Biochemist: A lone phenylalanine stands out among the aliphatic and charged residues of this site, on an integrase DNA-binding domain-containing protein from Alteromonadales.

The target sequence is MGLTSSQLQKLLNKIHDKPFELSDRDSLGVRVSAKGKVAWQYRFRINKKSDRVTLGYYPDITIADARLKVPLLRGSVRQIMAEN

The starting nanobody is EVQLVESGGGVVQPGGSLRLSCAASGFDINIYSMYWYRQAAGIERELIASIVLGVLIDYVDSVKGRFTISRDNSENTMYLQMNSLRAEDTGLYYCAKDESEEEDTGDDLDDLPIVWGQGTLVTVSS

Backbone model:
Amino acid sequence: MGLTSSQLQKLLNKIHDKPFELSDRDSLGVRVSAKGKVAWQYRFRINKKSDRVTLGYYPDITIADARLKVPLLRGSVRQIMAEN
Amino acid sequence: EVQLVESGGGVVQPGGSLRLSCAASGFDINIYSMYWYRQAAGIERELIASIVLGVLIDYVDSVKGRFTISRDNSENTMYLQMNSLRAEDTGLYYCAKDESEEEDTGDDLDDLPIVWGQGTLVTVSS
């Protein structure tokens, strides 16, 4: 079971002790800043090195919108690895 | 060493156009994600456009249909074509890249780990 709007709304624009991350599914997740800024992140590996990229911010990018981006992102990582 | 150098800013009238450039060195812009941010006086930097992993392009609503990201892979350079410029587009424009996870020690930082250029100024004025 992935992230829900209720979960993210409770975190958004709230003060937290420090930044933290929550996972959704398929390498998608969020990083929540201490001030409650919620950033969509996609985690991937290229040549055994893990990395991550920011897709944008909730709520400008909804949960549904972020999930729809995953197949394209996964394909791009595969293509980068094949070309290198 | 990763470096980003913005250029192409200037003074234009409302309705005008500008093309910004972001020359990258020390990494391949095709492998990572690149972003455009802008900052008006007295306001925090805002993300306005992104190209993620070379394939996923997004814009904030305020610039959709007016701004276009593109890349020249042979020059390792990203561009931002800005059309139909408005006074509210005035600000300092930065290109940016996510920091490497290997050096992600920013648990105490409020901002995401991002490498920035120095910025290029865009002024939309009569």

Structural biologist: That is target F44, numbering sequentially along each chain, with no antibody scheme. All structures and binding outcomes here are computed, and none comes from an assay.

Biochemist: The first nanobody swap is D98→E in CDR3, where the aspartate hydrogen-bonds to the backbone of target T54. Is it expected to keep, gain or lose binding?

Structural biologist: Likely to gain a great deal, so it becomes the baseline for further swaps. Glutamate keeps that bond, adds one to T54's side chain and packs against target V53 and T54, probably through its longer reach. The pose shifts: binder I31 meets target F44 and I46, and binder Y32 bonds to target D51, while binder S33 and Y35 lose contacts.

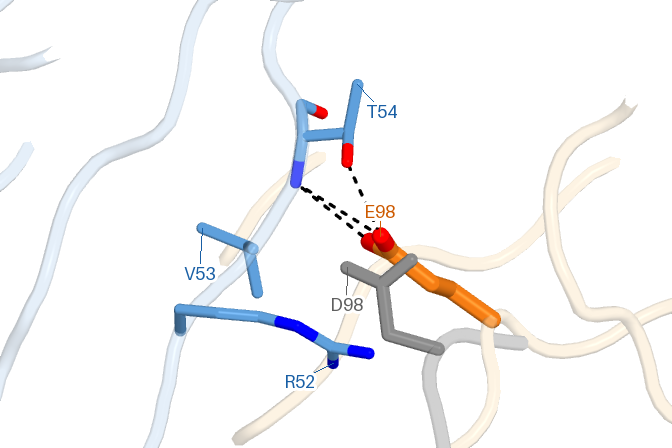
D98→E beside target R52, V53 and T54, with the old side chain gray, the new orange and the target blue. Only one of the repeated predictions is pictured each time, with dashes for its possible hydrogen bonds; the text goes by what most predictions agree on, which may be fewer bonds.

Biochemist: D104 in CDR3 forms a salt bridge with target R52. How does D104→W stack up?

Structural biologist: Roughly level in predicted binding, so the baseline stays. Tryptophan lies against target R31 and R52, perhaps offsetting the lost bridge.

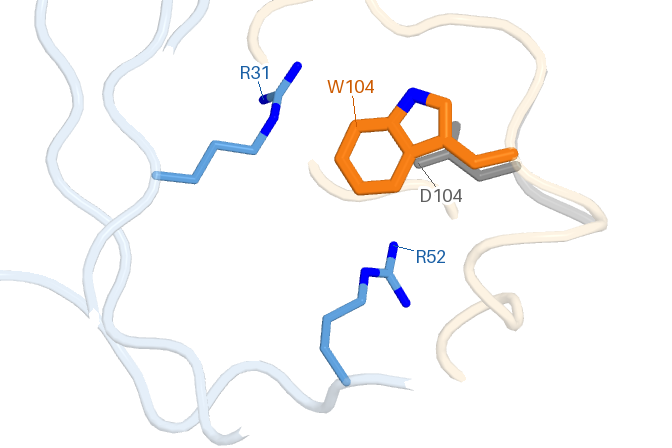
D104→W beside target R31 and R52.

Biochemist: Is I31→F in CDR1 worth pursuing? The isoleucine nestles against target F44, I46 and I80.

Structural biologist: No, predicted binding is far worse. Phenylalanine retains only I80, and binder Y32 loses its hydrogen bond. The ring seems too bulky for this hydrophobic patch.

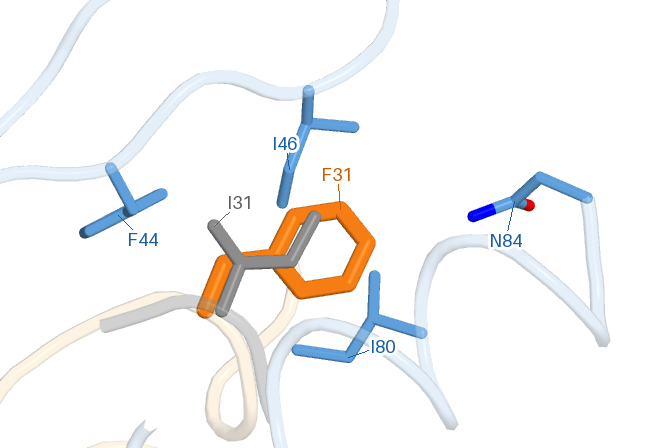
I31→F beside target F44, I46 and I80.

Biochemist: Binder S33 in CDR1 grazes target V53 and T54. Should S33→A keep, gain or lose binding?

Structural biologist: Likely to gain, and it joins the baseline. Alanine just brushes V53, while binder D110 gains a bond to target K35's backbone. Shedding a hydroxyl may suit this close, partly nonpolar spot.

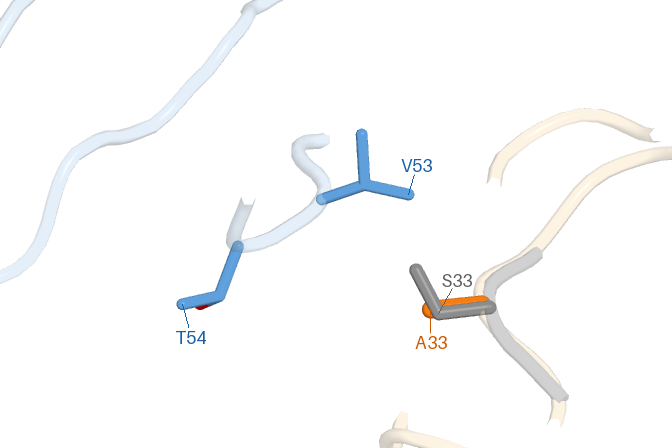
S33→A beside target V53 and T54.

Biochemist: D108 in CDR3 has no lasting target partner. How does D108→Q compare?

Structural biologist: About level, as modelled, and not adopted. Glutamine finds no partner either, so this charge probably matters little.

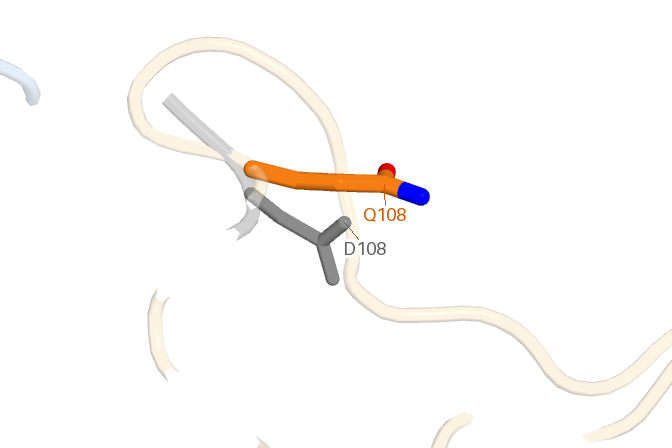
D108→Q, with no target residue near enough to draw.

Biochemist: One candidate combines Y32→G, L53→M and E99→A, one per CDR. Y32 skims target D51 and V53. L53 contacts target Y42, F44, V53 and L73, and its backbone bonds to S76. E99's backbone bonds to target R52. Is it worth pursuing?

Structural biologist: Yes, it is predicted to bind better, and all three carry forward. Both backbone bonds survive, glycine skims V53, and methionine keeps leucine's partners except Y42. Binder L56 also picks up target L72. A flexible methionine might settle more easily, but no swap can be credited alone.

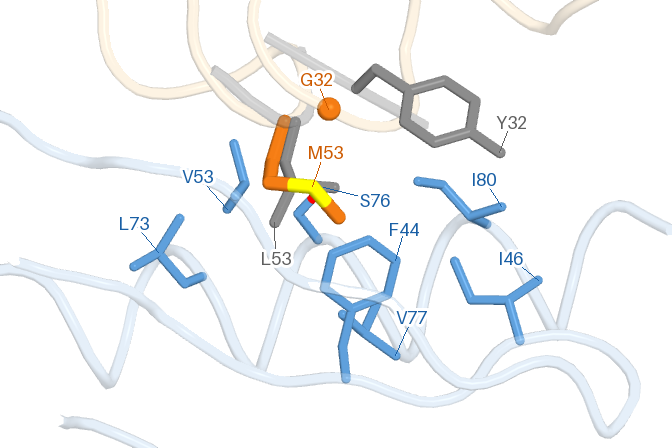
L53→M and Y32→G with target F44, V53, L73 and S76.

Biochemist: How do D28→T, M53→L and E101→S together stack up? D28 in CDR1 has no stable contact, and M53 touches target F44, V53 and L73. E101 in CDR3 bridges to target R43, leans on R52 and bonds through its backbone to D51.

Structural biologist: Behind the baseline in predicted binding, so they are dropped. Threonine stays unengaged, leucine regains target Y42, and serine bonds to D51 without the salt bridge. Binder L56 loses target L72. Either loss could contribute, but the swaps aren't separated.

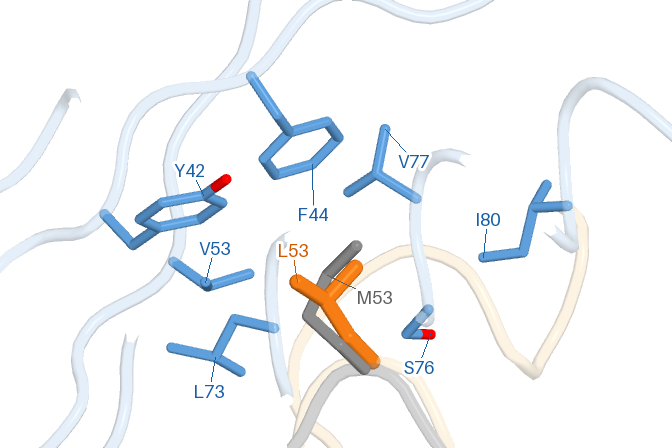
M53→L beside target Y42, F44, V53 and L73.

Biochemist: Take E101→A, L109→P and L112→P in CDR3. E101 bridges to target R43, L109 touches target P19 and pairs backbones with A34, and L112 rests on target T54 and Y57. Is binding kept, gained or lost?

Structural biologist: Likely kept, leaving the baseline unchanged. Alanine retains the backbone bond to target D51, P109 keeps only P19, and P112 moves to target R52. Proline lacks an amide hydrogen, which may explain the missing A34 bond. The R43 bridge appears dispensable here, perhaps because repulsion from target E21 and D51 disappears with it.

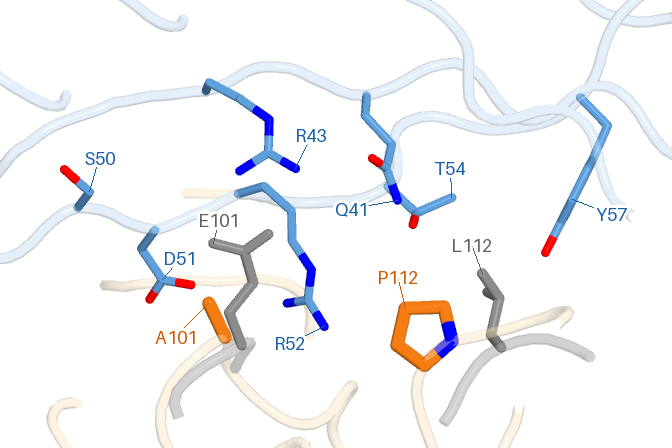
E101→A and L112→P with target R43, D51, R52, T54 and Y57.

Biochemist: P113 in CDR3 only brushes target R52. Is P113→S worth taking up?

Structural biologist: Not for binding, which is predicted unchanged. Serine makes no lasting contact, and there is apparently little to lose.

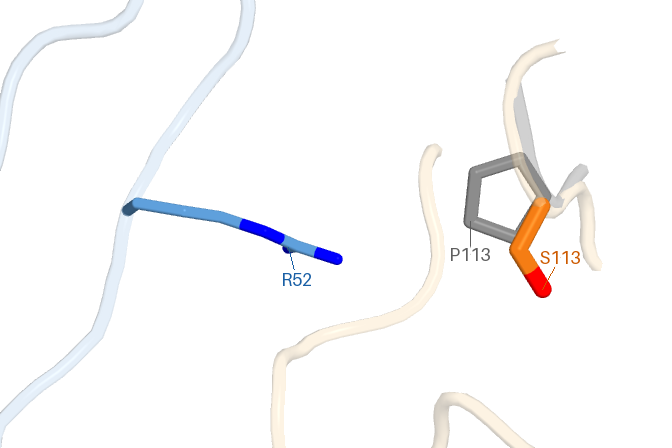
P113→S beside target R52.

Biochemist: E103 in CDR3 has no regular partner on the target. Where does E103→D stand?

Structural biologist: Roughly level in the predictions, so glutamate stays. Aspartate keeps the charge and is equally unengaged.

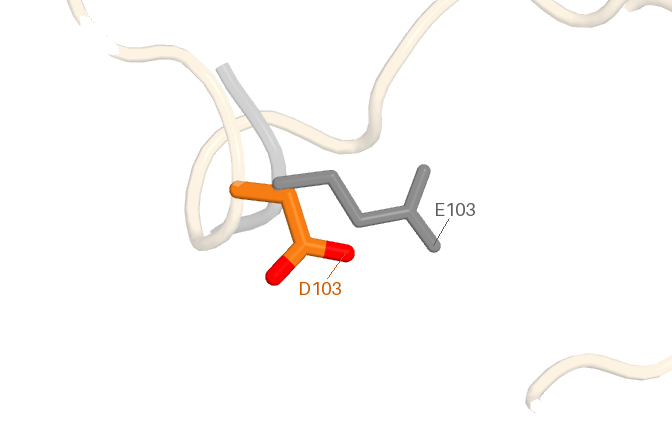
E103→D, with no target residue close enough to show.

Biochemist: M53 in CDR2 sits against target F44, V53 and L73. Would M53→Y keep, gain or lose binding?

Structural biologist: Likely to lose a great deal, so methionine stays. Tyrosine keeps those partners and adds target V77 and I80, so the contacts don't explain the loss. Its rigid ring may crowd the patch, or its hydroxyl may be costly to bury.

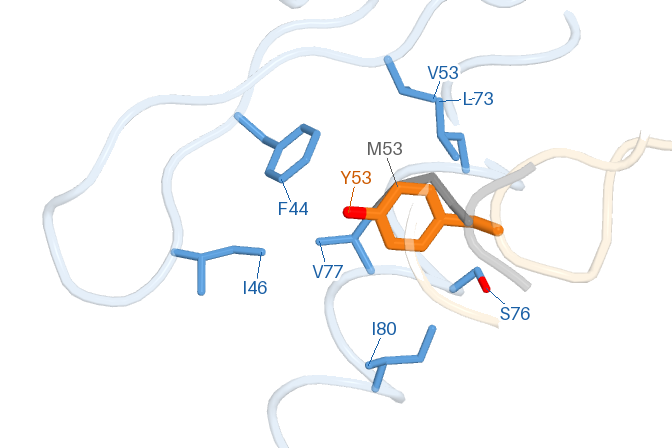
M53→Y beside target F44, V53, L73, V77 and I80.

Biochemist: V52 in CDR2 presses against target V53. Is V52→A worth pursuing?

Structural biologist: Not for binding; the prediction is about the same. Alanine merely grazes target V53, T54 and L55, suggesting that valine's packing contributes little.

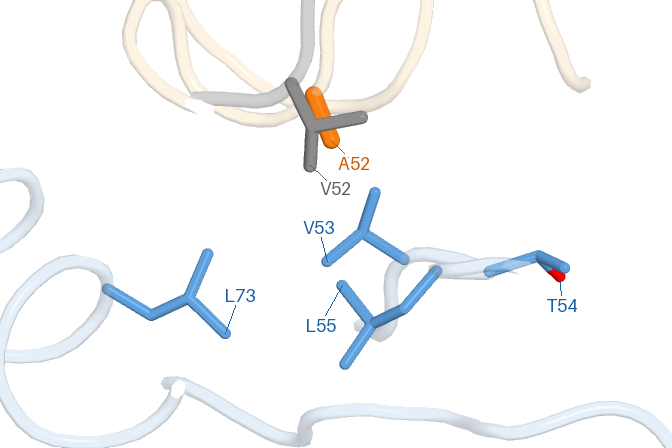
V52→A beside target V53, T54 and L55.

Biochemist: How does a candidate with E101→D, D104→E and D110→T in CDR3 compare? E101 bridges to target R43 and D104 to target R52, while D110 hydrogen-bonds with target S33, K35 and K37.

Structural biologist: It falls behind in predicted binding and is set aside. D101 bridges to both arginines and E104 keeps R52, but threonine holds none of D110's contacts. That lost network is a plausible cause, though it isn't isolated.

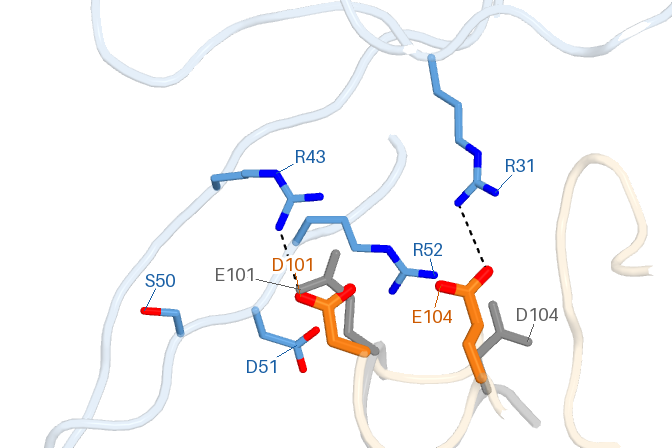
E101→D and D104→E with target R43, D51 and R52.

Biochemist: Binder I31 still meets target F44, I46 and I80. Is I31→V expected to keep, gain or lose binding?

Structural biologist: Likely to keep it, with isoleucine remaining in the baseline. Valine reaches the same partners, so a compact branched side chain seems sufficient.

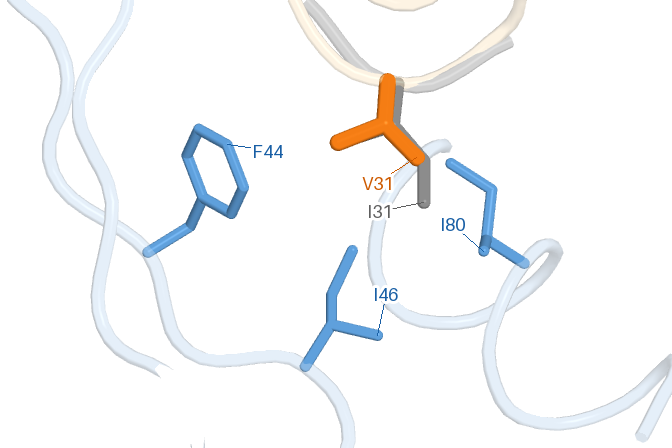
I31→V beside target F44, I46 and I80.

Biochemist: Binder L112 lies on target T54 and Y57. Does L112→I merit adopting?

Structural biologist: Not for binding, which is modelled as unchanged. Isoleucine lies on target R31 and R52 instead, apparently an even trade.

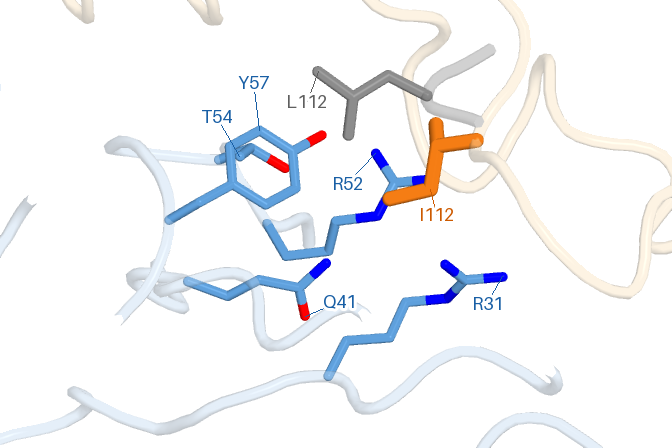
L112→I beside target R31, R52, T54 and Y57.

Biochemist: Binder A33 lightly touches target V53 and T54. How does A33→D stack up?

Structural biologist: Far behind in predicted binding, so alanine stays. Aspartate contacts V53 and bonds to T54's backbone, but binder E98 loses its packing on T54, and binder A99 its bond to target R52. Burying another acid near E98 probably costs more than the new bond repays.

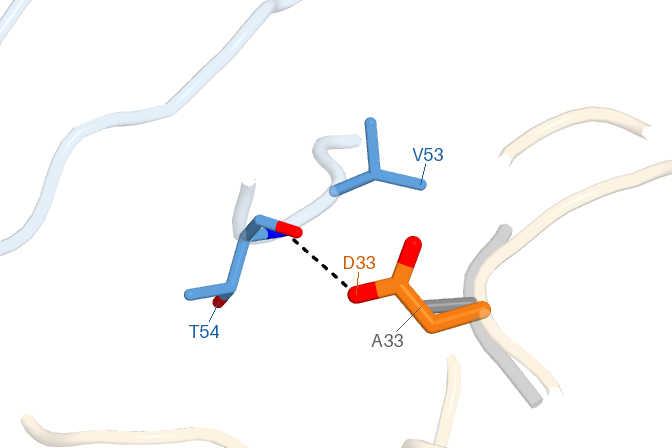
A33→D beside target V53 and T54.

Biochemist: D111 in CDR3 forms a salt bridge with target K37. Should D111→E keep, gain or lose binding?

Structural biologist: Likely to keep it, and the baseline stands. The longer acid loses that bridge while binder E98 gains one with target R52, possibly compensating.

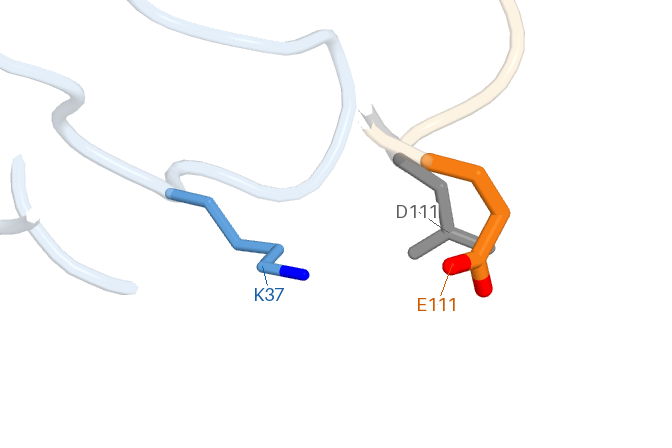
D111→E beside target K37.

Biochemist: Which candidate comes out best overall?

Structural biologist: The one carrying Y32→G, S33→A, L53→M, D98→E and E99→A. It is predicted to bind far better than the start, with a confidently modelled interface.

Its sequence is EVQLVESGGGVVQPGGSLRLSCAASGFDINIGAMYWYRQAAGIERELIASIVMGVLIDYVDSVKGRFTISRDNSENTMYLQMNSLRAEDTGLYYCAKEASEEEDTGDDLDDLPIVWGQGTLVTVSS

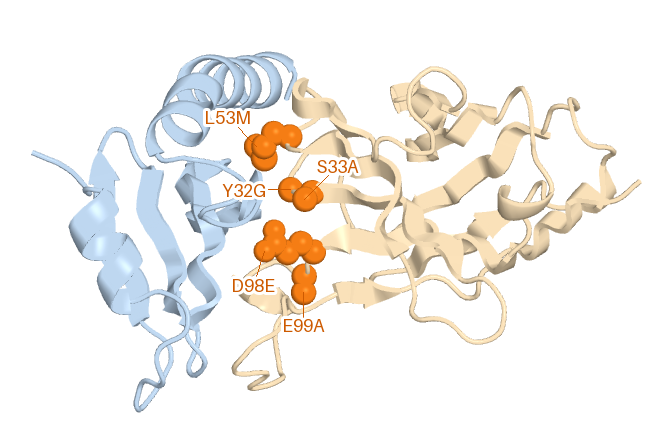
The final complex, with the target pale blue, the binder pale orange and side chains that differ from the start as orange spheres.

Biochemist: What does this target want from a binder?

Structural biologist: The predictions favor moderately sized hydrophobic side chains against the patch around target F44: isoleucine or valine at binder position 31 and methionine at 53, with binder V55 and L56 covering the adjoining helix. They favor glutamate at 98 to hydrogen-bond with target T54, and a small, neutral alanine at 33.

Further along CDR3, the best model makes backbone bonds to target D51 and R52, and binder D110's hydrogen bonds look worth preserving. Acids there meet the target's lysines and arginines, though several individual salt bridges appear replaceable. The predictions argue against aromatic rings at binder positions 31 and 53 and an acid at 33, even where a swap adds contacts.